Side chains at the interface of a nanobody and a DUF433 protein

A glutamine on one of the target's helices sat among several nanobody residues, with hydrophobic side chains next to it in the sequence and charged ones elsewhere in the site. The target was a DUF433 domain-containing protein from Chloroflexota.

Target sequence: MQEKIMIPMYTYHLLQKRAKEMHATPDSMAETIIRLQLGSTKYIEQRPTSAGLQAYLRGTRVAVRHVAAFIKAGRTAEEITREDLPHLPISAIYEAVAYYYDHQEEIEAEIDANTSDAVHEQLRNMLSVEQFAHLTGQMA

Starting nanobody sequence: QLQLVESGGGLVQAGGSLRLSCTASGSTNLMGWFRQGPGKEREFVAVIEPSGRFTYYVDSVKGRFTISRDNAKNTLYLQMNSLKSEDTAVYYCAADRNEFSYEIYWGKGTRVTVSS

Backbone model:
Amino acid sequence: MQEKIMIPMYTYHLLQKRAKEMHATPDSMAETIIRLQLGSTKYIEQRPTSAGLQAYLRGTRVAVRHVAAFIKAGRTAEEITREDLPHLPISAIYEAVAYYYDHQEEIEAEIDANTSDAVHEQLRNMLSVEQFAHLTGQMA
Amino acid sequence: QLQLVESGGGLVQAGGSLRLSCTASGSTNLMGWFRQGPGKEREFVAVIEPSGRFTYYVDSVKGRFTISRDNAKNTLYLQMNSLKSEDTAVYYCAADRNEFSYEIYWGKGTRVTVSS
Repeated sequence: MQEKIMIPMYTYHLLQKRAKEMHATPDSMAETIIRLQLGSTKYIEQRPTSAGLQAYLRGTRVAVRHVAAFIKAGRTAEEITREDLPHLPISAIYEAVAYYYDHQEEIEAEIDANTSDAVHEQLRNMLSVEQFAHLTGQMA
Repeated sequence: QLQLVESGGGLVQAGGSLRLSCTASGSTNLMGWFRQGPGKEREFVAVIEPSGRFTYYVDSVKGRFTISRDNAKNTLYLQMNSLKSEDTAVYYCAADRNEFSYEIYWGKGTRVTVSS
């Protein structure tokens, strides 16, 4: 069963032009574009945080920025799945990598916004309460 | 199981410089240096996060030591300038695996001796 929607003529001409370039019909091109924008992320969701909406792997504490950090450190998706995040399917890791490359400015900003808190959390683990407070100016 | 191997230690005169390296067997999150002087407890020296943009130093080494990392080589560095006799210690590389793990991995250490 199919449904119809109405779009302005200039939008239809954009679809027509793109479809011709891709050797496709306007209908199939529209479906492709809409799926990419609305339903292409099986594993990725936008999640509210104190720093705004951030991209996460659905149902987990793992953000796209975490996967991006592994990639920037030279890890392959296979290594990440096997050694770092073994509870996640490799398809989720590849989707996060694809998302990162399509949204690099967004994800790099998320990395910057979260780095201090992540570092402080791990420093609390490495240091005494007194050492942590002295180093960071924060109470543990 | 992550392995860390330090190198670059040695004997150096006060006022001199030395560069330490630490190579990790795999991907790391935080990497840092600790040191243990004669008869003392191990103390924090410096830490660097994966992007290299955020670093922390103990006050006694600020302005003299520079921590850096090369993620393509899984290698951590400590450039130590204006060395003092107080810097004499075994220097240990430390790292964790990721933000989700509390396990800290340690190297065997490399000795730095600063003669007066």

All structures and effects described here were predicted by a model, and none was checked by experiment. Numbering runs sequentially along each chain and follows no antibody scheme.

That glutamine, Gln122, shared its part of the target with Val119, Leu123, Met126, Leu127 and Leu135. Another part presented His66, Phe70, Arg75 and Glu83. Each step edited the working design, meaning the best nanobody so far, and was judged against it.

Step 1. The edit was arginine 97 to leucine. The arginine had formed a salt bridge with target Glu83 while lying near the like charge of target Arg75. The edit was predicted to weaken binding and was set aside. No reliable pose emerged, but the salt bridge was probably worth more than any relief from repulsion.

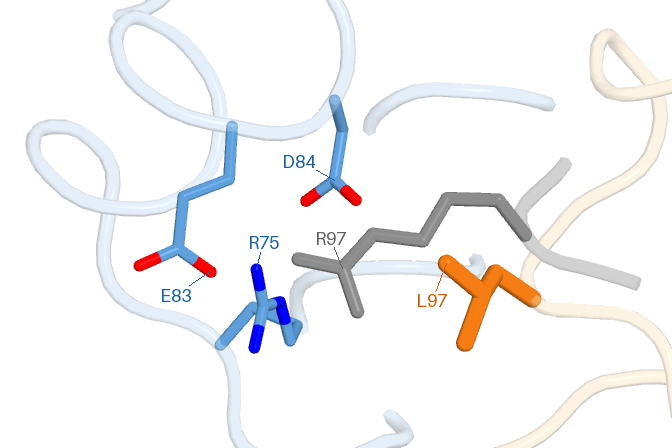
Arginine 97 to leucine, with the old side chain gray, the new one orange, and target Arg75, Glu83 and Asp84 blue. Here and below, any dashes link polar atoms that lie close in one sampled model; only those that persist from model to model count as bonds in the text.

Step 2. Glutamate 99 to threonine was paired with phenylalanine 100 to tyrosine. The glutamate had hydrogen-bonded to target His66, and the ring had rested against target Arg61, Val62, His66 and Leu85. The pair underperformed in silico and could not be placed with confidence. Either a shortened polar side chain or a hydroxyl added near nonpolar groups could have been responsible.

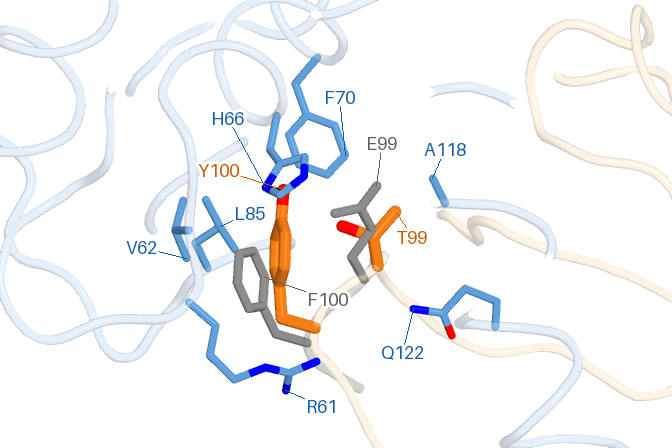
Glutamate 99 to threonine and phenylalanine 100 to tyrosine, near target Arg61, Val62, His66 and Leu85.

Step 3. Aspartate 96 to arginine replaced a short acid that had hydrogen-bonded to target Gln122. The modelled interaction got stronger, and the edit was kept. The arginine lay against target Gln122 and Met126, hydrogen-bonding to the Gln122 backbone and to Asn125. Binder Asn29 gained a hydrogen bond to Gln122, while binder Asn98 and Ser101 lost theirs. A long side chain with a polar tip seemed to suit this mixed surface.

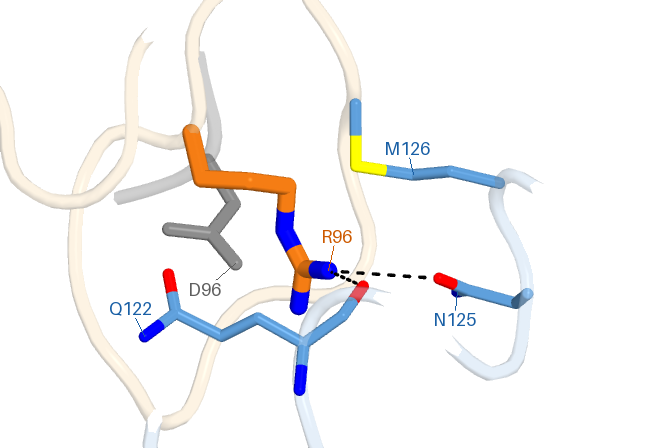
Aspartate 96 to arginine, with target Gln122, Asn125 and Met126.

Step 4. Phenylalanine 54 to threonine changed a residue that had covered target Thr115 and Ser116. The predicted effect was strongly negative, and the binding pose became uncertain. Threonine was probably too small and polar to cover this stretch of helix.

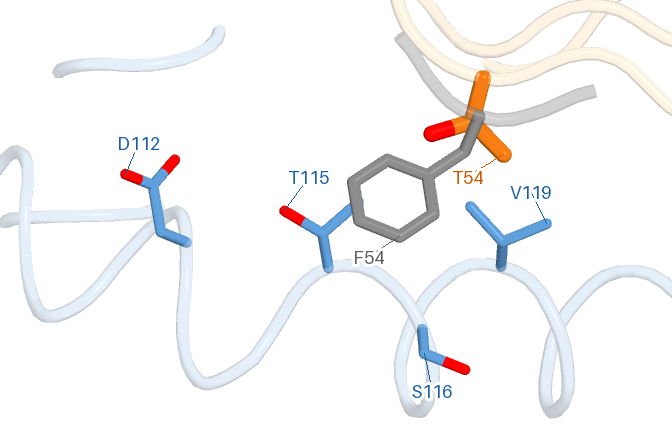
Phenylalanine 54 to threonine, beside target Thr115, Ser116 and Val119.

Step 5. Leucine 30 to isoleucine came with tyrosine 102 to arginine. The leucine had contacted target Val119, Gln122 and Leu123, and the tyrosine had grazed target Asn125. Together they were predicted to weaken binding. Binder Arg102 made a backbone hydrogen bond with Asn125, but Ile30 retained only Gln122. Branching closer to the backbone may have spoiled the packing, although neither edit was tried alone.

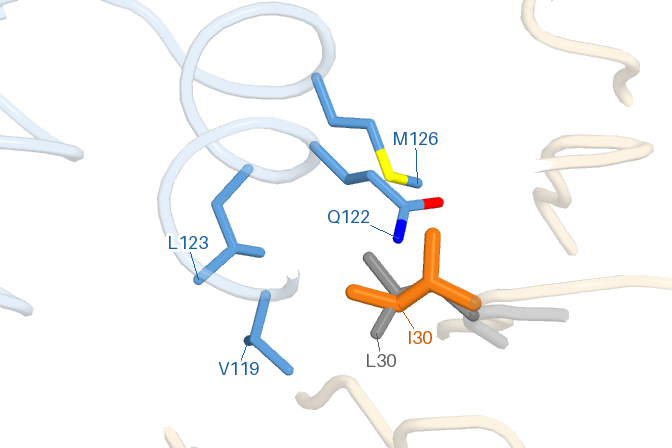
Leucine 30 to isoleucine, with target Val119, Gln122 and Leu123.

Step 6. The edits were phenylalanine 54 to isoleucine and isoleucine 104 to threonine. The ring had lain on target Thr115 and Ser116, and the old isoleucine on target Met126. This variant outperformed the working design in silico and replaced it. Binder Ile54 kept the ring's partners and added target Val119, while Thr104 only brushed Met126. Elsewhere, binder Glu99 reached target Ala118, and binder Arg96 lost its bond to the Gln122 backbone. The added hydrophobic contact was a plausible cause, but the credit belonged to the pair.

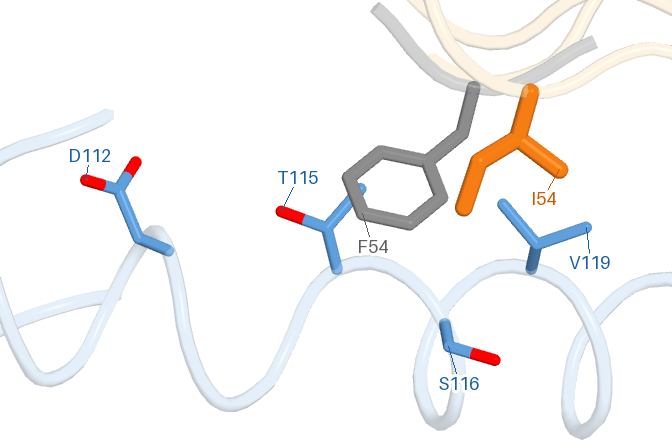
Phenylalanine 54 to isoleucine, against target Thr115, Ser116 and Val119.

Step 7. Arginine 96 to leucine altered the side chain lying along target Gln122 and Met126. The modelled interaction got much weaker, with no dependable pose to inspect. Leucine ordinarily suits a methionine neighbour, so the result suggested that arginine's reach or polar end mattered.

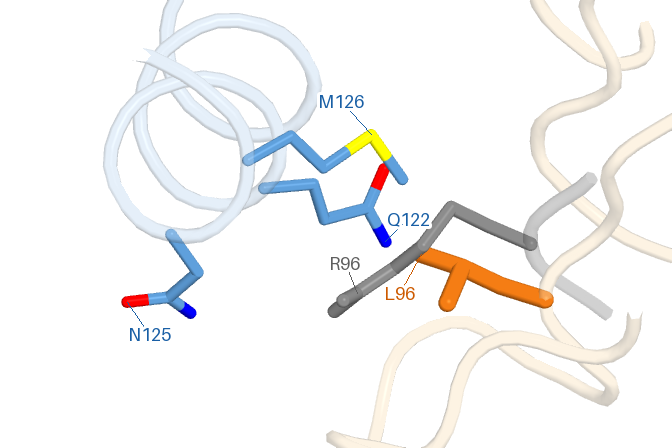
Arginine 96 to leucine, near target Gln122, Asn125 and Met126.

Step 8. The edit was leucine 30 to tyrosine. The leucine had nestled against target Val119, Gln122 and Leu123, with a backbone hydrogen bond to Gln122. The variant underperformed by a wide margin in silico, and the model settled on no clear arrangement. A bulky, rigid ring may not have fitted so close to the helix.

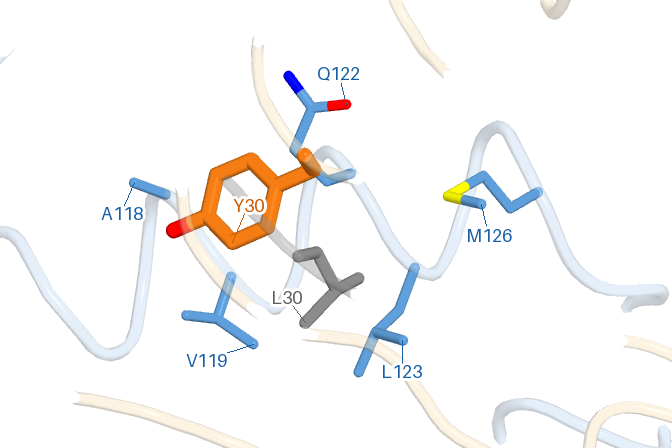
Leucine 30 to tyrosine, among target Val119, Gln122, Leu123 and Met126.

Step 9. Alanine 94 to lysine was combined with asparagine 98 to threonine. The alanine had made marginal contact with target Met126, and the asparagine had leaned on target Phe70. The combination was predicted to weaken binding greatly. Without a trustworthy pose, crowding by the lysine could not be distinguished from loss of the asparagine's fit.

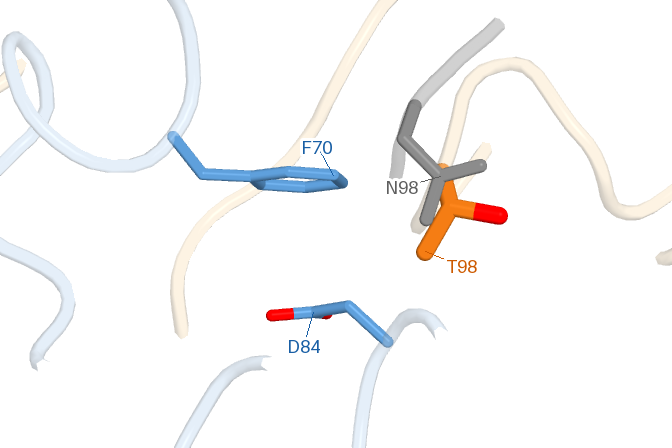
Asparagine 98 to threonine, with target Phe70 and Asp84.

Step 10. Glutamate 49 to leucine accompanied threonine 104 to glutamate. The original glutamate had rested on target Thr115 and Val119, and the threonine had skimmed target Met126. A large negative effect was predicted, and the placement was unreliable. Removing one charge or putting another near methionine might each have been costly, but the cause remained open.

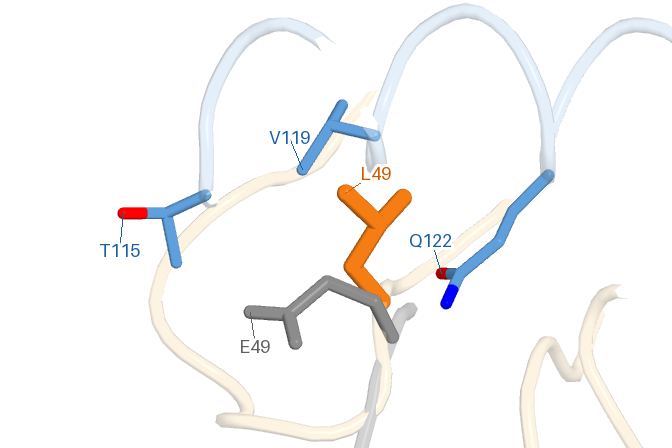
Glutamate 49 to leucine, beside target Thr115, Val119 and Gln122.

Step 11. Phenylalanine 100 to aspartate exchanged a ring that had contacted target Val62, His66 and Leu85 for a small acid. The modelled interaction became far weaker, and no pose was convincing. This largely nonpolar patch probably offered a carboxylate little in return for shedding its water.

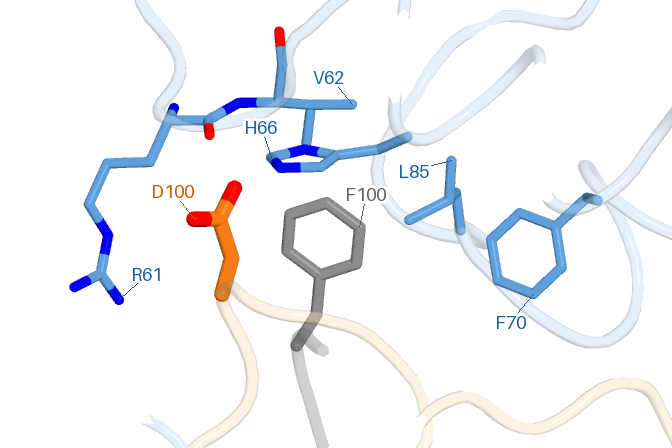
Phenylalanine 100 to aspartate, near target Val62, His66, Phe70 and Leu85.

Step 12. Arginine 96 to isoleucine was made with tyrosine 102 to threonine. The arginine had packed against target Gln122 and Met126, while the tyrosine had lightly touched target Arg61 and Asn125. The predicted effect was negative. Binder Ile96 kept both partners and Thr102 still grazed Asn125, but binder Asn29 lost its hydrogen bond to Gln122 as binder Glu99 gained a backbone one. These mixed changes gave no clear explanation.

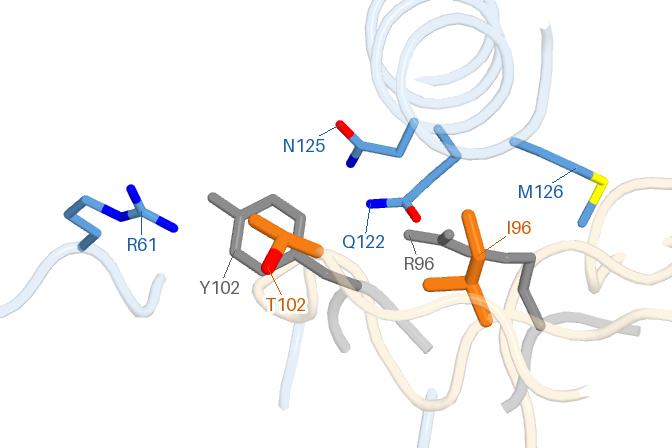
Arginine 96 to isoleucine and tyrosine 102 to threonine, with target Arg61, Gln122, Asn125 and Met126.

Step 13. Isoleucine 54 to leucine moved the branch point of a side chain touching target Thr115, Ser116 and Val119. Predicted binding was essentially unchanged, and isoleucine stayed. Leucine met the same residues, which suggested that sufficient hydrophobic bulk mattered more here than exact shape.

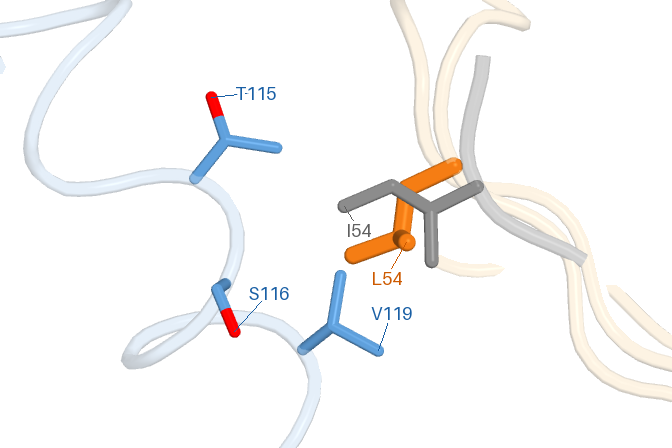
Isoleucine 54 to leucine, against target Thr115, Ser116 and Val119.

Step 14. The edit was tyrosine 56 to serine. The tyrosine had spanned target Val119, His120, Leu123, Leu135 and Thr136, and had hydrogen-bonded to His120. In silico, the variant underperformed. Serine touched only target Met139, and binder Asp59 lost its hold on target His134. The small side chain evidently could not replace the ring's broad coverage.

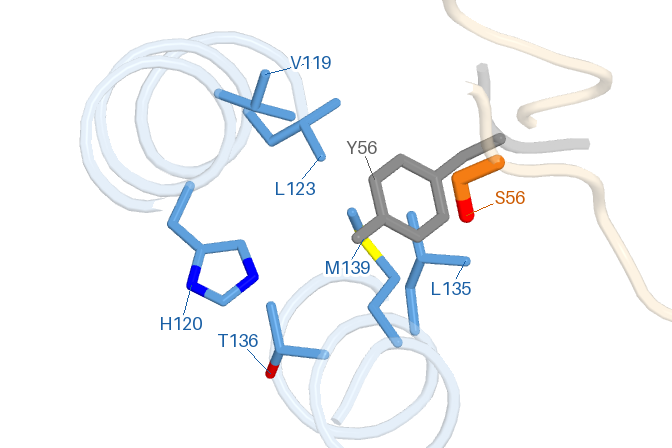
Tyrosine 56 to serine, with target His120, Leu123, Leu135 and Met139.

Step 15. Arginine 96 to isoleucine was now made alone, at the contact with target Gln122 and Met126. It was predicted to weaken binding sharply. Isoleucine again kept both partners, though packing was lost between binder Asp59 and target His134 and between binder Glu99 and target Ala118. The local contacts did not explain so large a drop, but arginine's length or charge may have mattered. Comparison with step 12 suggested that binder Thr102 had softened the loss there.

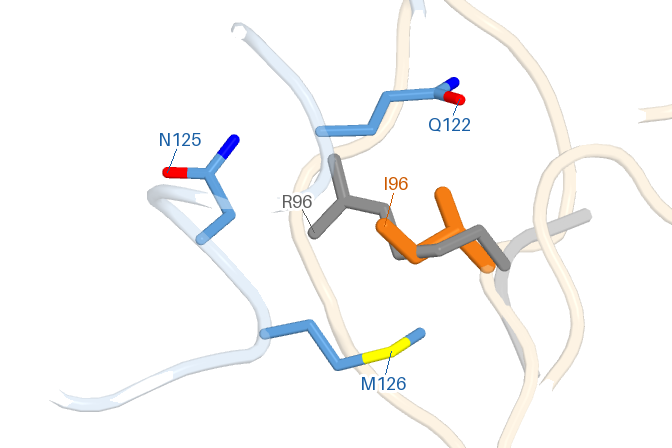
Arginine 96 to isoleucine, beside target Gln122, Asn125 and Met126.

Step 16. Proline 50 to tryptophan changed a residue that had made no consistent contact with the target. The modelled interaction got much stronger, and the edit joined the working design. The indole lay on target Ala69, Lys72 and Ala73, and binder Ser27 and Asn29 gained hydrogen bonds to target Arg75. Some contacts went, including the bonds from binder Asn29 to target Gln122 and from binder Glu99 to target His66. The small alanines and the lysine's hydrocarbon stem probably gave the broad ring an unused surface to cover.

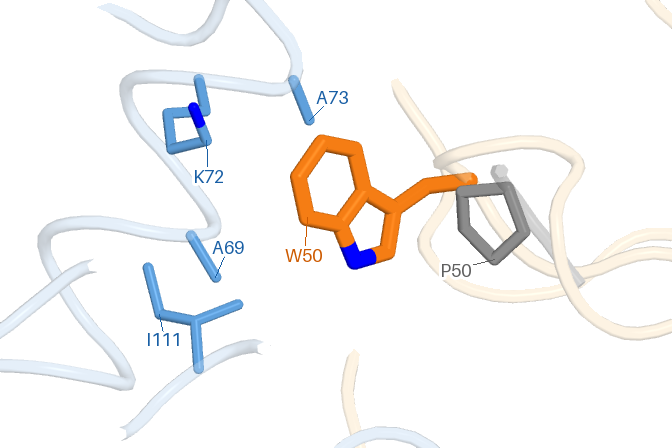
Proline 50 to tryptophan, with target Ala69, Lys72, Ala73 and Ile111.

Step 17. Asparagine 98 to alanine removed an amide that rested on target Phe70 and by now hydrogen-bonded to target Asp84. The predicted effect was large and negative. Alanine merely brushed target Gln122, and other contacts shifted, with binder Trp50 losing target Lys72 and binder Asn29 trading target Arg75 for Gln122. The asparagine may have helped to hold the neighbouring contacts in register.

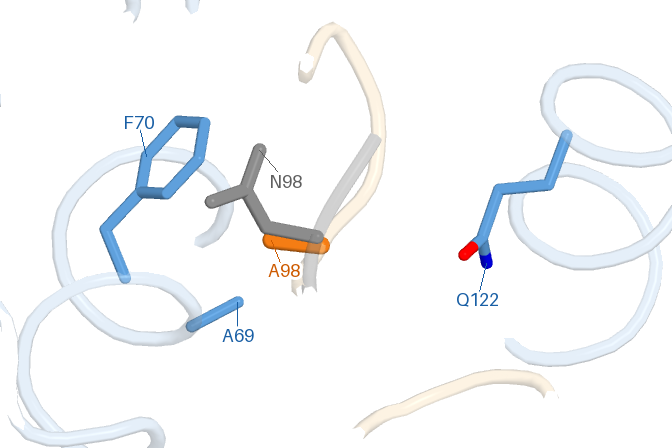
Asparagine 98 to alanine, with the old binder laid onto the new pose, near target Ala69, Phe70 and Gln122.

Step 18. The edit was arginine 97 to alanine. The arginine had formed salt bridges with target Glu79 and Asp84, lain against Glu83, and made a backbone hydrogen bond with the like-charged Arg75. The variant heavily underperformed in silico. Alanine had no lasting target contact, and binder Asn98 lost its bond to Asp84. As in step 1, the acidic patch appeared to favor a positive partner.

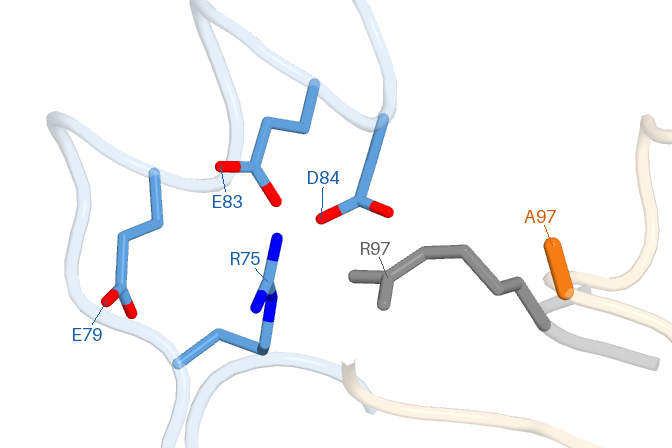
Arginine 97 to alanine, among target Arg75, Glu79, Glu83 and Asp84.

The best design overall came from step 16. It carried aspartate 96 to arginine, phenylalanine 54 to isoleucine, isoleucine 104 to threonine and proline 50 to tryptophan. It far outperformed the start in silico, and its interface was modelled with confidence.

Final nanobody sequence: QLQLVESGGGLVQAGGSLRLSCTASGSTNLMGWFRQGPGKEREFVAVIEWSGRITYYVDSVKGRFTISRDNAKNTLYLQMNSLKSEDTAVYYCAARRNEFSYETYWGKGTRVTVSS

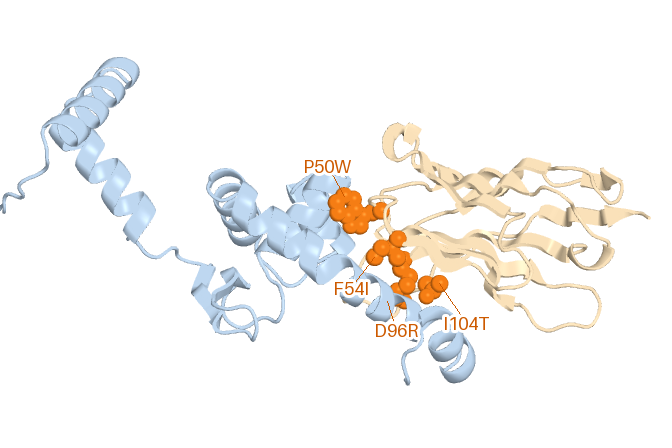
The whole final complex, with the target pale blue, the binder pale orange, and side chains that differ from the start as orange spheres.

The predictions favored a binder that covered several nonpolar surfaces. That meant tryptophan at 50 over target Ala69, Lys72 and Ala73, tyrosine at 56 across target His120, Leu123 and Leu135, and phenylalanine at 100 against target Val62, His66 and Leu85. Binder position 54 accepted isoleucine or leucine, whereas position 30, beside target Gln122 and Leu123, did best with leucine.

They also favored a polar run at binder positions 96 to 98: arginine along target Gln122, Asn125 and Met126, another arginine facing target Glu79, Glu83 and Asp84, and asparagine meeting target Phe70 and Asp84. The changes to avoid, on these predictions, were aliphatic replacements within that run, small polar residues at 54 or 56, a large ring at 30 and an acid at 100.